Researcher: The target is an Hpt domain-containing protein from Cyanophyceae, possibly just one domain of it, and the binder is a nanobody.

Target sequence: MGNCESMTSPIDWDYLAALSGGDREFEMELLQTFVEDAQERLQTLANAVNQGNIEQIKRDAHHLKGASGNVGITAMQTIAAQLEQSTTPQTLAQAKALVEELQRLFATVASEVSA

Starting nanobody: QVQLQESGGGLVQAGGSLRLSCAASGSISGIFVAGWYRQAPGKEREFVAGIDIVGRTDYADSVKGRFTISRDNAKNTVYLQMNSLKPEDTAVYYCAVSEHLFRYSRFRNEDEYDYWGQGTQVTVSS

Modelled complex:
Amino acid sequence: MGNCESMTSPIDWDYLAALSGGDREFEMELLQTFVEDAQERLQTLANAVNQGNIEQIKRDAHHLKGASGNVGITAMQTIAAQLEQSTTPQTLAQAKALVEELQRLFATVASEVSA
Amino acid sequence: QVQLQESGGGLVQAGGSLRLSCAASGSISGIFVAGWYRQAPGKEREFVAGIDIVGRTDYADSVKGRFTISRDNAKNTVYLQMNSLKPEDTAVYYCAVSEHLFRYSRFRNEDEYDYWGQGTQVTVSS
Repeated sequence: MGNCESMTSPIDWDYLAALSGGDREFEMELLQTFVEDAQERLQTLANAVNQGNIEQIKRDAHHLKGASGNVGITAMQTIAAQLEQSTTPQTLAQAKALVEELQRLFATVASEVSA
Repeated sequence: QVQLQESGGGLVQAGGSLRLSCAASGSISGIFVAGWYRQAPGKEREFVAGIDIVGRTDYADSVKGRFTISRDNAKNTVYLQMNSLKPEDTAVYYCAVSEHLFRYSRFRNEDEYDYWGQGTQVTVSS
């Protein structure tokens, strides 16, 4: 029984239900915690890209990869993994594009969690 | 690749307090579950307290109401505030952490923890 939002959502609700045993209050607490954490981390990540700070980009990407995967947001996890693995001084334009994609996806997640 | 450093142990009189700290360093993406275990001489290691990333906690019956687990995510650090200490609390205390969430917040499953500290001695004299 899929909700239209669940079928188009970046949030893997089936994963969360399996993790929580159907405890929706816990699932929402996890997602709210993720939204707060990721909002902060995306801000530092964007600044690191603007500064060309490769090590900070990789640290922030590593954090977002772990946080996204733990709460079932695989699309963000995948982009964060790519950012962590592929960023060099020579690929900063690609890193900027990946961060912009992360920001767009995060906005969708945050909107869905607030609704 | 992740190291845990426990601190804050020592000798204290019965009725006293200690605060243990466990700082995670290295390539950790975050502490999603943390726990404290203890082992007294001649006894098996036992669960003391656990906490997850949303702040849900679990405590062993023997410490409930006296011990408080807490966390500082910005510092990747977990704490155990131990009040009203008794001689039977004497043990080596171990920090354990995981970079993944446990199903149903099952803090007591030792096999689920990814990393363990070296332990810190707590001695409570009467």

Where does it sit?

Modeller: On a mostly helical surface, with CDR1 near target His62, His63 and Ala67, CDR2 near Phe26 and Glu29, and CDR3 near Leu19 and Asn70. Numbering is sequential along each chain, without an antibody scheme. All structures and binding outcomes here come from computation, not measurement.

Researcher: What do L101H and R103W do in CDR3?

Modeller: They are predicted to be strongly deleterious. In the parent sequence, binder Leu101 rests against target Leu19 and Leu30, and Arg103 hydrogen-bonds to the target's Ala18 backbone. The variant has no reliable placement. Polar histidine may suit that greasy patch poorly, but either substitution could be responsible.

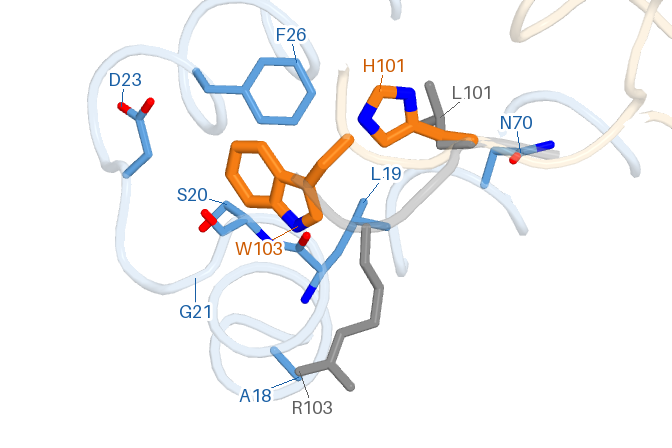
L101H and R103W overlaid on the parent's pose near target Leu19, Phe26 and Asn70, with old side chains gray, new ones orange and target residues blue. Throughout, dashed lines are the polar contacts of just the one model drawn; the text follows the consensus of the predictions, so the two can differ.

Researcher: And S29Y in CDR1 with I53H in CDR2?

Modeller: That variant is far inferior by the score, and its docking is uncertain. Binder Ser29 originally lies against target His62 and bonds through its backbone to His63, while Ile53 only grazes the target. Tyrosine may be too bulky at 29.

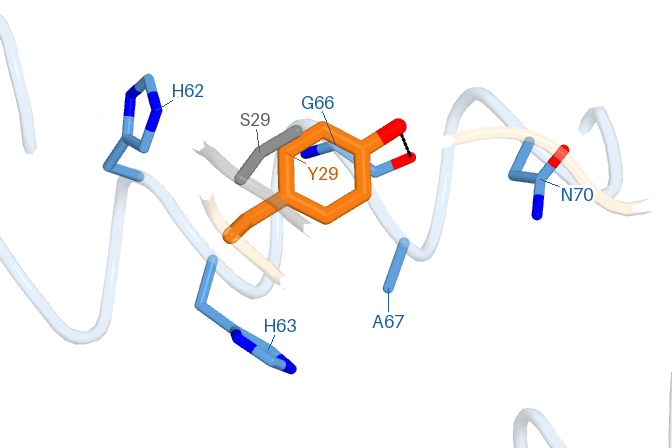
S29Y beside target His62, His63 and Ala67.

Researcher: How about S27K with S29Q?

Modeller: These are predicted to diminish binding sharply. The parent's two serines make backbone hydrogen bonds to target His62 and His63. Longer side chains could in principle keep those, but no dependable pose emerges to show what changes.

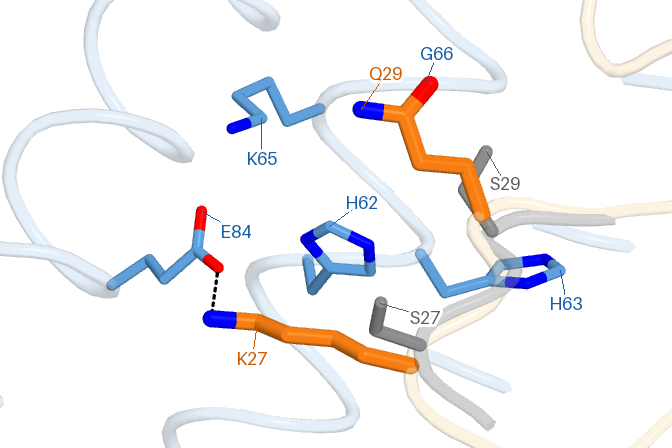
S29Q and S27K near target His62, His63 and Glu84.

Researcher: What about F32T in CDR1 and V54P in CDR2?

Modeller: The pair is predicted to destabilize the complex. Binder Phe32 covers target Ala67 and Asn70, and Val54 meets Phe26, Glu29 and Leu30. The new arrangement is unresolved, though losing the ring or constraining CDR2 with proline could plausibly hurt.

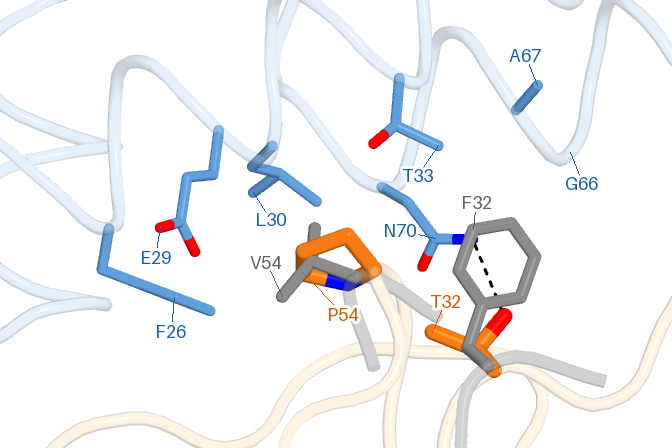
V54P and F32T near target Phe26, Glu29, Ala67 and Asn70.

Researcher: And I28L with G30L, both in CDR1?

Modeller: They are predicted to be beneficial, and this becomes the parent sequence. Binder Gly30 has no lasting contact, whereas leucine reaches target Asp37, His63 and Ala67, probably filling vacant space. Binder residue 28 goes from brushing target His62 to a backbone bond with His63. Binder Ser29 now bonds to the target backbone at His63 and Ala67, although Tyr104 loses its bond to target Leu19.

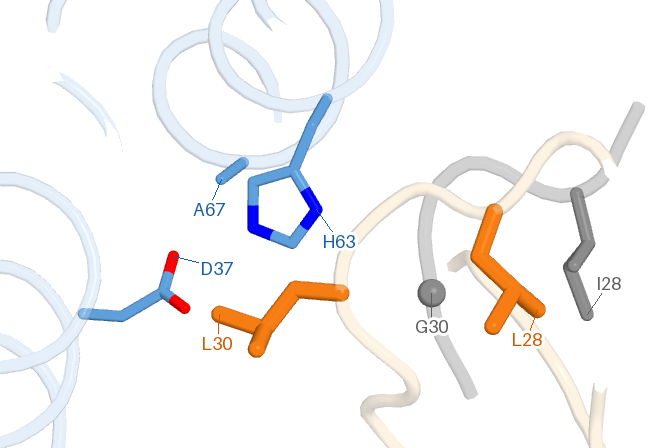
G30L and I28L with target Asp37, His63 and Ala67.

Researcher: What follows from S29G with E99R in CDR3?

Modeller: Predicted binding diminishes greatly, and the nanobody has no trustworthy position. Glycine removes the hydroxyl available for Ser29's bonds to the target backbone. Arginine reverses the charge at binder position 99, whose backbone bonds to target Asn70 in the parent. Either could matter.

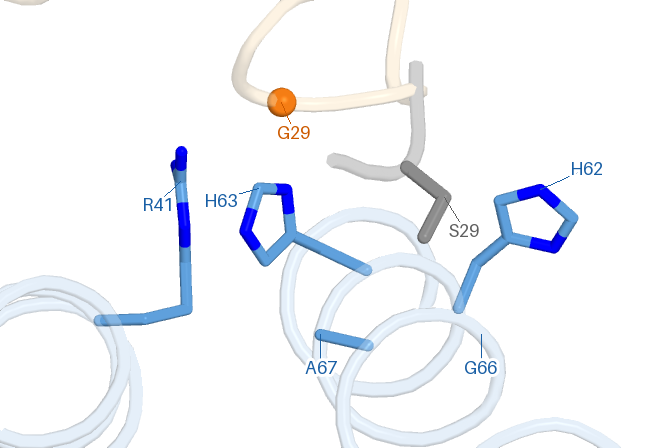
S29G overlaid on the parent's pose near target His63, Gly66 and Ala67.

Researcher: Suppose V54I is paired with L101F.

Modeller: The result is inferior by the score. Both larger residues keep target Phe26 but lose target Leu30, and binder residue 101 loses its backbone bond to Asn70. The added bulk may keep the loops from seating closely.

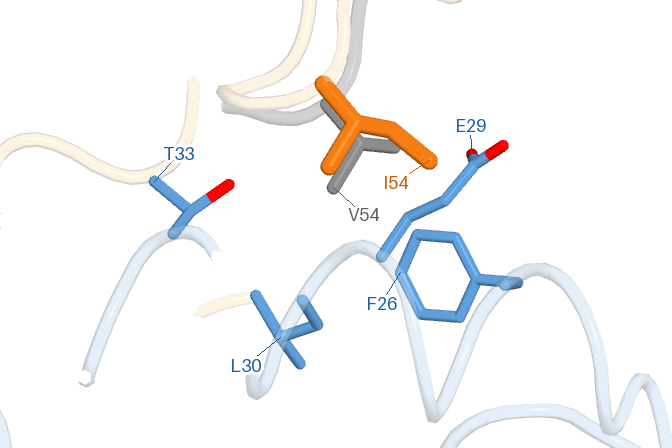
V54I near target Phe26, Glu29, Leu30 and Thr33.

Researcher: How do E99L, L101I, Y104P and E110P fare together in CDR3?

Modeller: They are predicted to boost binding, and all four are carried forward. Binder residues 99 and 101 keep their backbone bonds to target Asn70. Isoleucine retains target Leu19 and Phe26, trading contact with Leu30 for Asn70. Positions 104 and 110 have no persistent contact before or after, and binder Arg56 loses its salt bridge to target Asp23. The contacts leave the gain unexplained, though the prolines might stiffen the loop.

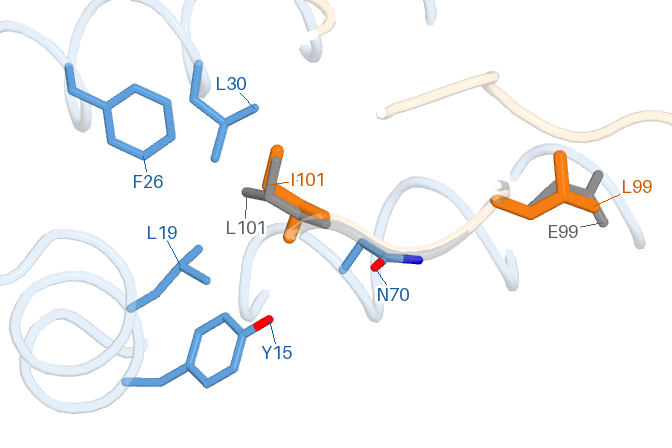
L101I and E99L near target Leu19, Phe26 and Asn70.

Researcher: And S27M with L99E, which restores the glutamate?

Modeller: This is predicted to stabilize the complex, giving a new parent sequence. Binder Ser27 by now only skims target His62, while methionine's long, flexible side chain lies against both Arg59 and His62. Position 99 bonds to target Asn70 either way, so methionine is the likelier contributor, though it is not isolated.

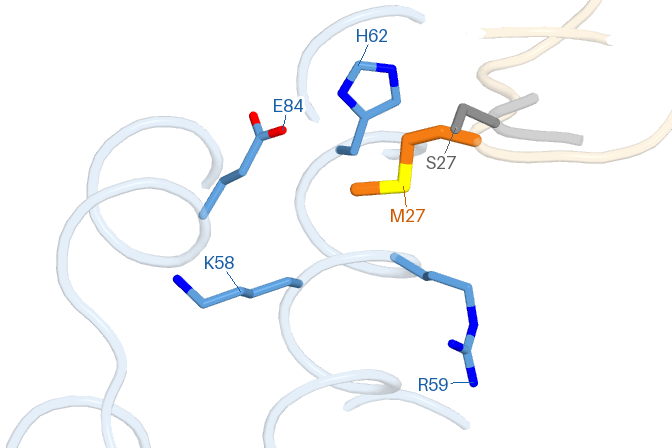
S27M near target Arg59 and His62.

Researcher: What happens with L30G and I101V?

Modeller: The variant is much inferior by the score. Glycine gives up all of binder Leu30's contacts, and Ser29 loses its bonds to the target backbone. Valine keeps target Leu19 and the Asn70 bond and gains target Leu30, but misses Phe26. Reduced nonpolar coverage probably explains the drop.

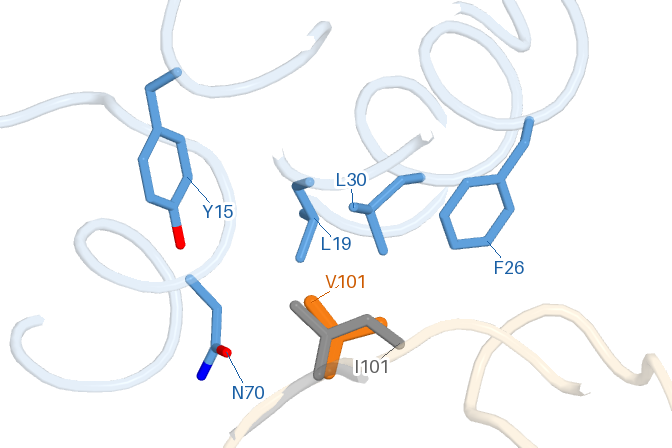
I101V near target Leu19, Phe26, Leu30 and Asn70.

Researcher: And E99D with I101A?

Modeller: Together they are predicted to be highly deleterious. Aspartate preserves the backbone bond to target Asn70, but alanine loses its own, along with Phe26, keeping only Leu19. It seems too small for this patch, and binder Arg56 regaining its Asp23 salt bridge does not compensate.

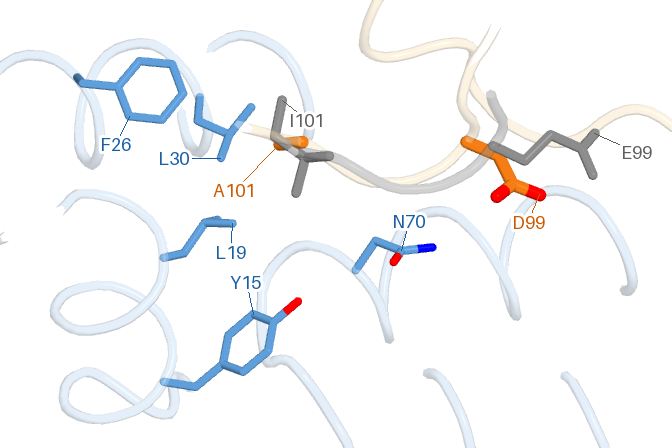
I101A and E99D near target Leu19, Phe26 and Asn70.

Researcher: What about L30M with V54H?

Modeller: Binding is predicted to diminish. Methionine touches the same target residues as leucine. Histidine leaves target Phe26 but hydrogen-bonds to Thr33 and the Glu29 backbone. New salt bridges also form, while binder Phe32 loses target Ala67. The contacts give no clear cause, and extra polar bonds do not ensure a better prediction.

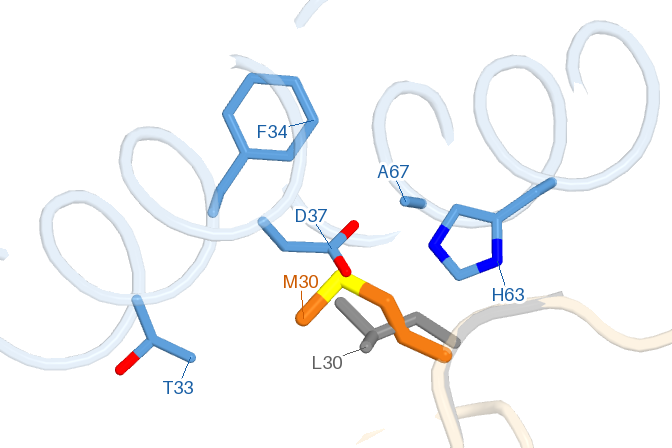
L30M near target Asp37, His63 and Ala67.

Researcher: Consider L30F, F32L, I53V and R56G, across CDR1 and CDR2.

Modeller: That set is predicted to destabilize the complex severely. Phenylalanine at 30 keeps leucine's partners, but binder residue 32 loses target Leu30, Ala67 and Val71, retaining only Asn70. Valine at 53 hardly reaches target Thr33, and glycine at 56 abandons Phe26. The losses are too widespread to blame one substitution.

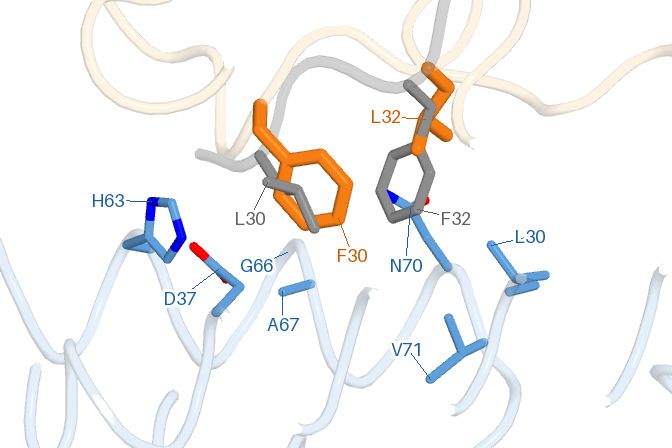
L30F and F32L near target Asp37, His63, Ala67 and Asn70.

Researcher: How do M27A, L30H, V54T and R103T compare?

Modeller: They are far inferior by the score. Alanine loses methionine's side-chain contacts, making a backbone bond to target His62. Histidine hydrogen-bonds to target Asp37 and His63, but binder Ser29 loses its bonds to the target backbone. Threonine at 54 swaps target Phe26 for Leu30, and threonine at 103 trades backbone bonds to target Ala18 and Leu19 for contact with Ser20 and Phe26. A poorer CDR1 fit is one plausible cause.

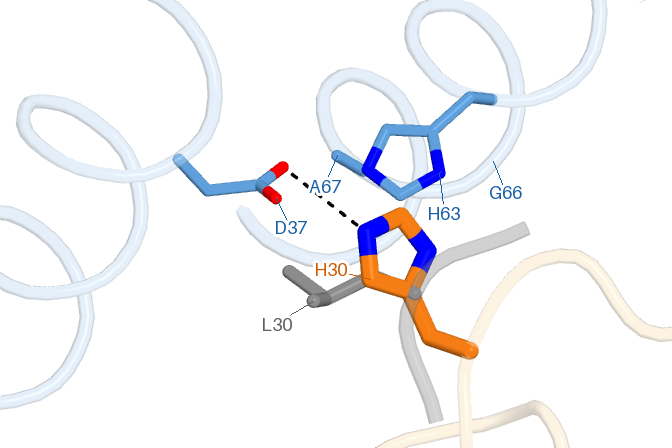
L30H near target Asp37, His63 and Ala67.

Researcher: And V54T with R103Y?

Modeller: These are predicted to boost binding, and both enter the parent sequence. Tyrosine gives up arginine's bonds to the target backbone to lie against Ser20, Asp23 and Phe26, hydrogen-bonding to Asp23. A ring with a hydroxyl plausibly suits this mix of aromatic and acidic neighbors. Threonine again swaps target Phe26 for Leu30, and binder Arg56 gains salt bridges to Asp23 and Glu29. Neither substitution can take sole credit.

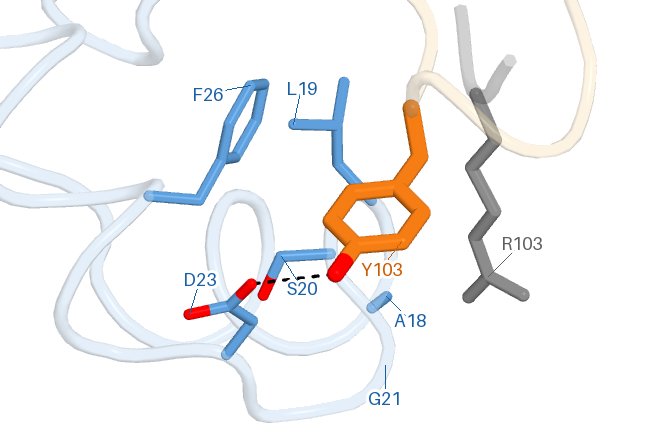
R103Y near target Ser20, Asp23 and Phe26.

Researcher: What about L30S with Y103R?

Modeller: The predicted effect is strongly deleterious. Serine scarcely reaches target His63 and loses Asp37 and Ala67. Arginine only brushes the surface tyrosine covers, without the Asp23 bond. Binder Phe32 also loses target Leu30 and Val71, suggesting a generally looser fit.

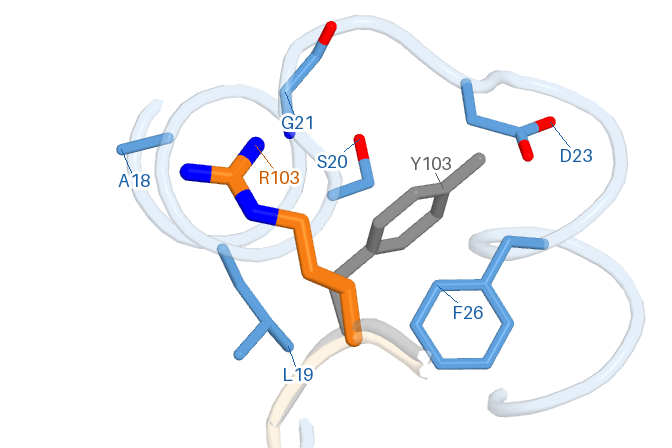
Y103R near target Ser20, Asp23 and Phe26.

Researcher: Which design is best overall?

Modeller: The parent sequence carrying S27M, I28L, G30L, V54T, L101I, R103Y, Y104P and E110P. It is far superior to the start by the score, with a confidently modelled interface in which binder Pro104 also meets target Phe26.

Final nanobody: QVQLQESGGGLVQAGGSLRLSCAASGMLSLIFVAGWYRQAPGKEREFVAGIDITGRTDYADSVKGRFTISRDNAKNTVYLQMNSLKPEDTAVYYCAVSEHIFYPSRFRNPDEYDYWGQGTQVTVSS

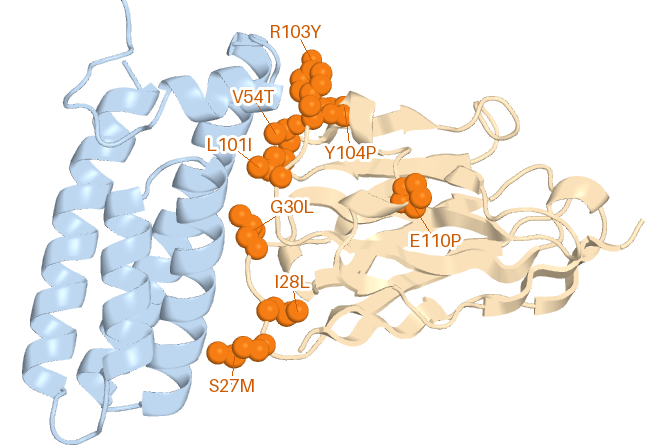
The final complex, with the target pale blue, the binder pale orange and side chains that differ from the start as orange spheres.

Researcher: So what does this target want from a binder?

Modeller: In CDR1, the predictions favor methionine at 27 against target Arg59 and His62, a small hydrogen-bonding serine at 29, leucine at 30 against Asp37, His63 and Ala67, and an aromatic ring at 32 over target Leu30, Ala67, Asn70 and Val71. In CDR2, they favor compact valine or threonine at 54, with Arg56 facing the acidic Asp23 and Glu29. In CDR3, they favor backbone bonds from 99 and 101 to target Asn70, a medium aliphatic side chain at 101 over Leu19 and Phe26, and tyrosine at 103 beside Asp23.

They disfavor replacing binder Ser29 or Phe32, making position 30 small or polar, enlarging 54, and putting small or aromatic residues at 101. Because the substitutions come in groups, these preferences are inferences from combined effects.